# Designing a nanobody against a Flavobacteriaceae thioredoxin

The landmark of this site was a loop tryptophan, just ahead of the cysteine pair typical of thioredoxins. The target was a thiol-disulfide isomerase/thioredoxin from Flavobacteriaceae, and the binder was a nanobody. Every structure and every effect on binding below came from computation, not experiment.

Target sequence: MMRYSFLIGIVFLMISCKKRVETQFSELALKETLVSIKGDTLQFNQVLKKYQGKKTLIDVWATWCGDCIKGMPKIVDLQKKYPNVNYLFISIDESLEDLQKGVKKYEVKGEHYLLPSKWEGDFSKFLDLSWIPRYLAIDEQGKILVFNEVDANAKEIQNALK

Starting nanobody: QVKLQESGGGLVQPGGSLRLSCASSVPLSDFYKMGWYRQAPGKQRELVAGISPMGSTTYADSVKGRFTISRDDAKNTVFLQMNSLTTEDTAVYYCNAKSQDKYGRYDYWGQGTQVTVSS

Computed backbone of the complex, before any changes:
Amino acid sequence: MMRYSFLIGIVFLMISCKKRVETQFSELALKETLVSIKGDTLQFNQVLKKYQGKKTLIDVWATWCGDCIKGMPKIVDLQKKYPNVNYLFISIDESLEDLQKGVKKYEVKGEHYLLPSKWEGDFSKFLDLSWIPRYLAIDEQGKILVFNEVDANAKEIQNALK
Amino acid sequence: QVKLQESGGGLVQPGGSLRLSCASSVPLSDFYKMGWYRQAPGKQRELVAGISPMGSTTYADSVKGRFTISRDDAKNTVFLQMNSLTTEDTAVYYCNAKSQDKYGRYDYWGQGTQVTVSS
């Protein structure tokens, strides 16, 4: 009786743990500061506005992140399959110089921005960011279709980018 | 277990030089940032210099042009070359390394090495 009650309690807690899902960026996340690869400072909402009219895959990464680099071939495959999708890379690197060096070294094609607040800003708090790579997919109007994914080959990513 | 071991501290006259070393028990590529901090008596610990895996460096204003941080990944070692030392550089110098995995972000600290600049 008590051993089964303990196991039932554990299973109940695990069933209660569901991933948070969001369909719209918060106002605070939209006001997050980004720095373009050329050094221009702008807000995340301004970046999204530049790419309105197409679906966007967001890849939150860093040049020092081995799992991010291992995932890049999957991103290249998506770029071949869905060339009309915007590929937006948001880096939590220490500096713009590191991002620039890494983009060149790894030949990462797409739109590149630095997130100076890294793990601790309003964008990362909105994402509940605890791991990179982190993928999001958004539609042509900025609605979030995929909020939290760590594998670029996930079916949800593929379906969102069709 | 990550271990950082500083060496190279000591007593030096003003205008002199020292080279600090920080040996890591694991590859430096396990860290997304490494650096040197220092703490003088009665003061808060402060960043002196930092270095990234891509080789980008940062320096405190008080040490720019006098100190150089570098790394040797083959030896798992980070160095701090300290030139033109003044009495204001007297402190315990600590090696720091920062890592992360899917469970969190981690800071590692060495035990520190004393640098004393006295006339």
């Amino acid at each position: 009786m008590m051993r089964y009650s303990f196991l039932i309690g554990i299973v109940f807690l695990m069933i209660s743990c569901k991933k948070r899902v969001e369909t719209q960026f918060s106002e605070l996340a939209l006001k997050e500061t980004l720095v373009s690869i050329k050094g221009d400072t702008l807000q995340f909402n301004q970046v999204l506005k530049k790419y309105q009219g197409k679906k966007t895959l967001i890849d939150v990464w860093a040049t020092w992140c081995g799992d991010c680099i291992k995932g890049m071939p999957k991103i290249v495959d998506l770029q071949k399959k869905y060339p009309n999708v915007n590929y937006l890379f948001i880096s939590i690197d220490e500096s713009l110089e590191d991002l620039q060096k890494g983009v060149k070294k790894y030949e990462v094609k797409g739109e590149h921005y630095l997130l100076p607040s890294k793990w601790e800003g309003d964008f990362s708090k909105f994402l509940d960011l605890s791991w990179i790579p982190r993928y999001l997919a958004i539609d042509e109007q900025g609605k979030i279709l995929v909020f939290n994914e760590v594998d670029a080959n996930a079916k949800e990513i593929q379906n969102a980018l069709k | 277990q990550v271990k950082l071991q500083e060496s190279g501290g000591g007593l030096v006259q003003p205008g002199g030089s020292l080279r600090l070393s920080c040996a890591s028990s694991v590859p430096l590529s396990d860290f997304y940032k490494m650096g040197w901090y220092r703490q003088a008596p009665g003061k808060q610990r402060e960043l002196v210099a930092g270095i990234s895996p891509m080789g980008s460096t940062t320096y405190a204003d008080s040490v720019k042009g006098r100190f150089t941080i570098s790394r040797d990944d083959a030896k798992n070692t980070v160095f701090l070359q300290m030139n033109s030392l003044t009495t204001e550089d007297t402190a315990v110098y600590y090696c720091n390394a920062k890592s992360q995995d899917k469970y969190g972000r981690y800071d590692y600290w060495g035990q520190g090495t004393q640098v004393t600049v006295s006339s």

Numbering runs sequentially along each chain, with no antibody scheme. That tryptophan, the target's W64, initially touched the binder's Y32 (CDR1), P53 (CDR2) and Q100 (CDR3). Binder K33 formed a salt bridge with target E94, while binder S52 and S56 hydrogen-bonded to D98 on a target helix.

## CDR3 and the target's loops

The first design carried Y103→M in CDR3. Bottom line: improved predicted binding. Neither side chain held a steady target contact, so direct packing did not explain the gain. Binder R105 did pick up a salt bridge with target E120, perhaps because the loop settled differently. This became the running best.

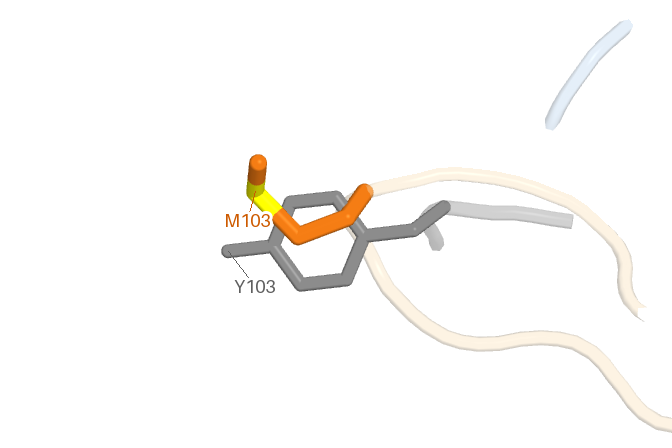
Y103→M, with the old side chain gray and the new one orange; target residues, blue in these close-ups, are too distant to appear here. Only one of the repeated predictions is pictured each time, with dashes for its possible hydrogen bonds; only those that persist from model to model count as bonds in the text.

## CDR1 and its surroundings

Next came Y32→F and K33→L in CDR1, with G104→R in CDR3. For this variant, the modelled interface bound worse. F32 still lay against target W64, and R104 only grazed target W131, where glycine had no lasting contact. L33 stayed beside target E94 but, being uncharged, could not keep the salt bridge. That was a plausible cost, though the three edits could not be separated.

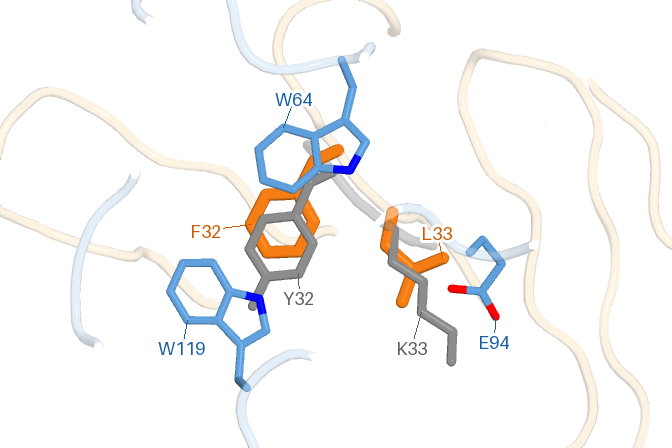
Y32→F and K33→L, with target W64, E94 and W119.

Per the model, Y32→I alone probably lowered affinity. Isoleucine still reached target W64, but the pose shifted. The K33 salt bridge went, as did the contacts of binder S52 with target E94 and binder Q100 with target W131. A branched side chain may have seated the nanobody less well than a flat ring.

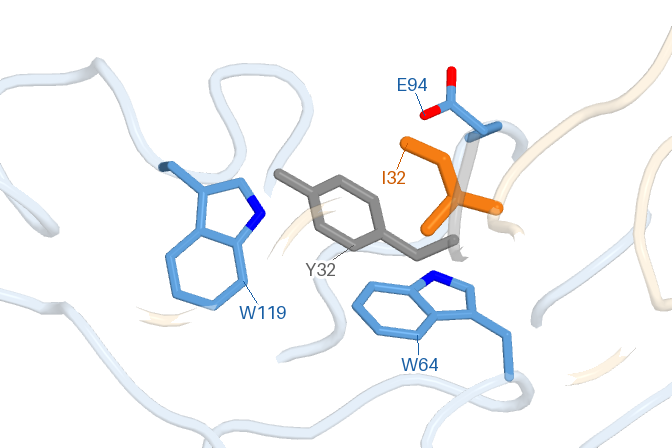
Y32→I, with target W64, E94 and W119.

With Y32→M, K33→H and the CDR2 edit S56→N in place, the target was predicted to be engaged far worse than by the running best. No reliable pose emerged. The original residues had supplied W64 packing, the E94 salt bridge and hydrogen bonds to target S95 and D98, so no single edit could be blamed.

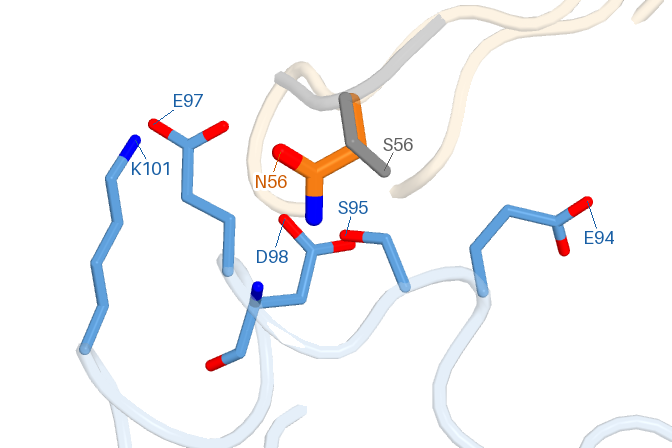
S56→N, with the variant laid onto the earlier pose beside target S95, E97, D98 and K101.

Another design tried Y32→Q by itself. The bottom line was poorer predicted binding. Glutamine kept contact with target W64, but binder S52 again lost touch with target E94. A flexible amide probably made a poorer partner for tryptophan than an aromatic ring did.

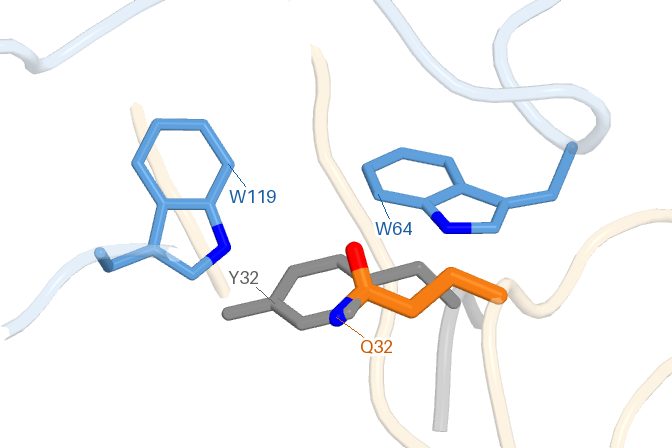
Y32→Q, with target W64 and W119.

## Around the target's W64 and W119

The next design combined P53→F in CDR2 with Q100→Y and G104→N in CDR3. Its computed interface bound better, making it the running best. Proline had touched only target W64, whereas F53 also reached T63. Q100 had contacted target W64 and W131 and hydrogen-bonded to the I132 backbone; Y100 instead lay against W64 and W119. Position 104 had no steady contact either way.

Elsewhere, binder Y32 gained contact with target E94, and binder S56 lost its bond to S95. Extra aromatic surface near the tryptophans made chemical sense, but this design alone could not assign credit.

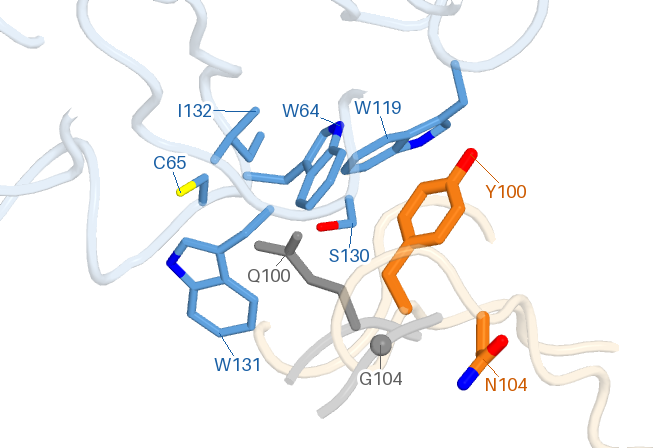
Q100→Y and G104→N, with target W64, W119, W131 and I132 among the residues drawn.

The CDR3 reversion M103→Y probably reduced affinity, according to the model. By now M103 was nestled against target W119 and S130. Tyrosine held neither contact, and regaining the bond from binder S56 to target S95 did not compensate. Methionine's flexibility seemed to suit this spot, so it stayed.

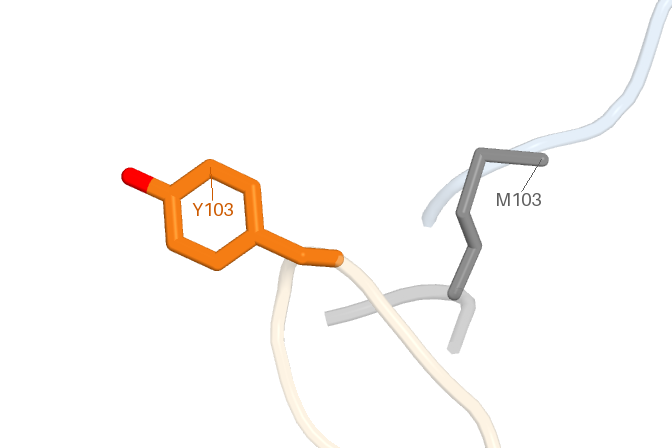
M103→Y, with the old binder laid onto the new pose and no target residue close enough to draw.

With Y32→P in CDR1, the modelled nanobody engaged the target worse than the running best did. Tyrosine had spanned target W64 and E94, while proline touched only W64. Its short ring apparently lacked the reach, and it may also have constrained the loop.

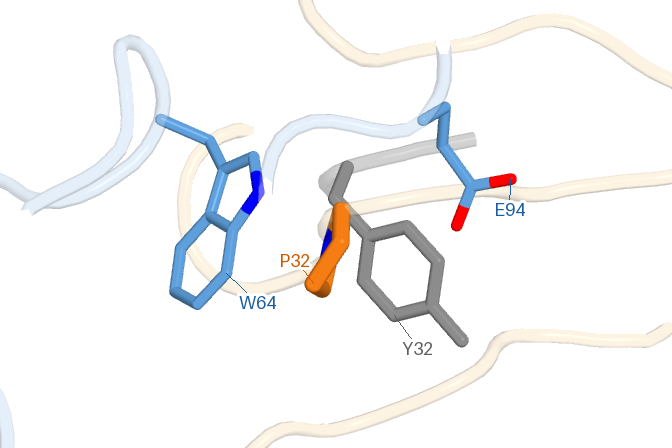
Y32→P, with target W64 and E94.

## CDR2 on the helix, and the neighbouring loops

The bottom line on S52→V in CDR2 was far poorer predicted binding. Serine had hydrogen-bonded to target D98, and the valine variant could not be placed with confidence. Valine has no hydroxyl and would likely crowd the carboxylate with nonpolar bulk.

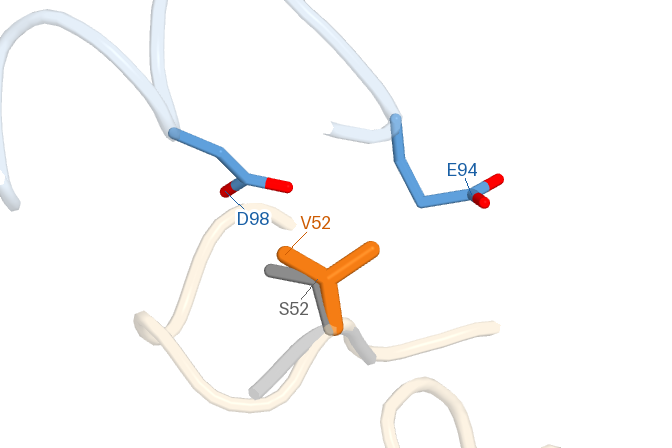
S52→V, with the variant laid onto the earlier pose beside target E94 and D98.

For the S56→G variant, also in CDR2, the predicted interface bound worse. Serine had rested against target E97 and hydrogen-bonded to D98. Glycine bonded to D98 through its backbone but lost the E97 contact, suggesting that the small side chain mattered.

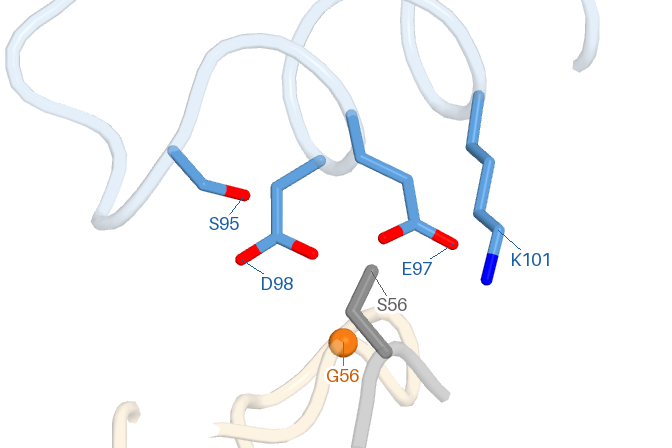
S56→G, with target S95, E97, D98 and K101.

Per the model, reverting Y100→Q in CDR3 probably left affinity about the same. Glutamine touched target W64 and W119 just as tyrosine had. The earlier three-edit gain therefore likely owed more to F53 or N104, with F53 the one showing direct contacts. The running best kept Y100.

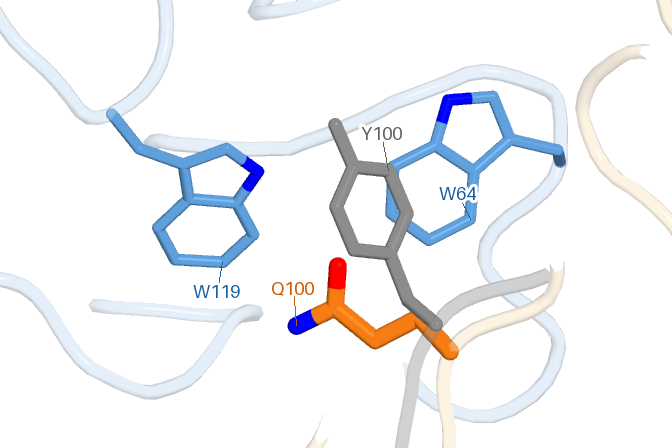
Y100→Q, with target W64 and W119.

With S52→N and M54→R in CDR2 and Y100→W in CDR3, predicted engagement was far worse than for the running best. There was no dependable pose to inspect. The edits replaced the serine bonded to target D98, the tyrosine against W64 and W119, and a methionine lying along target T63, D98, K101, G102 and K105. Arginine near those lysines might have been repelled, but it was never tried alone.

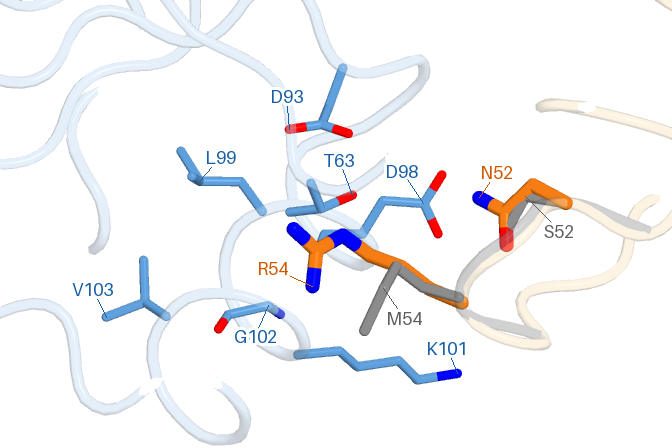
M54→R and S52→N, with the variant laid onto the earlier pose near target T63, D98, K101 and G102.

Then came Y32→T and K33→R in CDR1, with S56→F in CDR2. Bottom line: much poorer computed binding. Again the placement was too uncertain to read contacts from. K33 had only brushed target E94 by this stage, so losing Y32's contacts with W64 and E94, or S56's with E97 and D98, seemed the likelier cause.

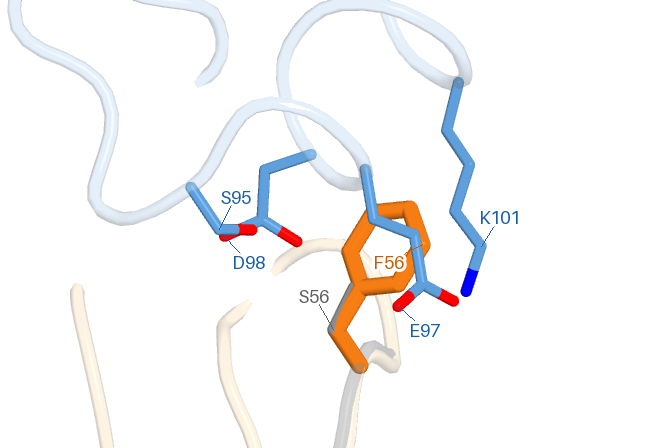
S56→F, with the variant laid onto the earlier pose beside target S95, E97, D98 and K101.

For the S56→T variant, the modelled interface bound better. Threonine kept serine's contact with target E97 and its hydrogen bond to D98, and added a bond to K101. Binder M103 also gained a backbone-to-backbone hydrogen bond with target S130. The extra methyl may have helped orient the hydroxyl. This became the running best.

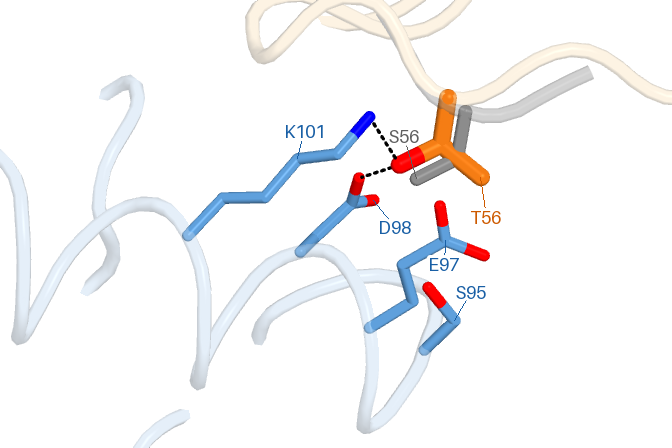
S56→T, with target S95, E97, D98 and K101.

The model indicated that Y100→M in CDR3 probably lowered affinity. Methionine still touched target W64 and W119, but lost the hydrogen bond that tyrosine now made to W119. The backbone bond between binder M103 and target S130 also disappeared. Since glutamine had been tolerated earlier, a polar group may have mattered more here than a ring.

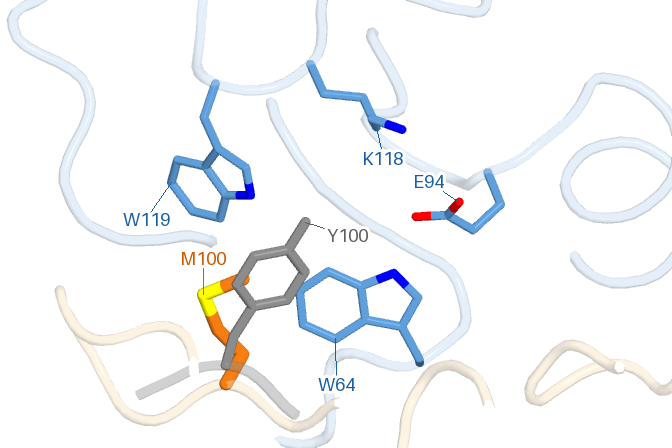
Y100→M, with target W64, E94, K118 and W119.

## The whole interface

The best design overall carried P53→F, S56→T, Q100→Y, Y103→M and G104→N. It was predicted to bind far better than the start, with moderate confidence in its interface.

Final nanobody: QVKLQESGGGLVQPGGSLRLSCASSVPLSDFYKMGWYRQAPGKQRELVAGISFMGTTTYADSVKGRFTISRDDAKNTVFLQMNSLTTEDTAVYYCNAKSYDKMNRYDYWGQGTQVTVSS

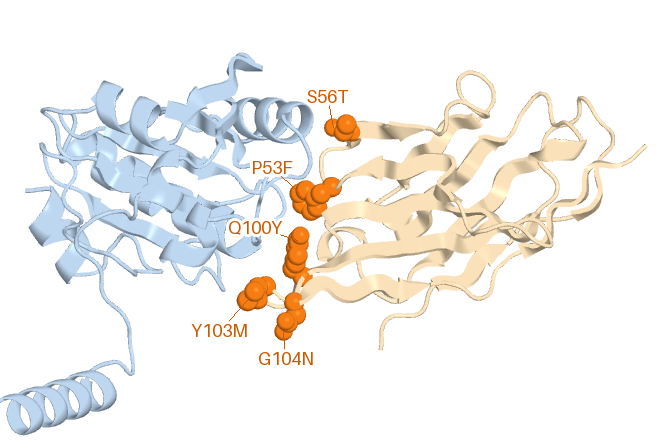
The final complex, with the target pale blue, the binder pale orange and the side chains that differ from the start as orange spheres.

Against the target's loops, the predictions favored tyrosine at binder position 32, spanning W64 and E94. Position 100 accepted tyrosine or glutamine between W64 and W119, and methionine at 103 suited W119 and S130. Binder F53 covered T63 and W64, though its benefit was never isolated, and binder K102 lay against W131.

Along the target's helix, they favored small hydroxyl side chains facing D98: serine at binder position 52 and threonine at 56, with M54 lying alongside. They argued against replacing Y32, removing either hydroxyl, putting methionine at 100 or restoring tyrosine at 103.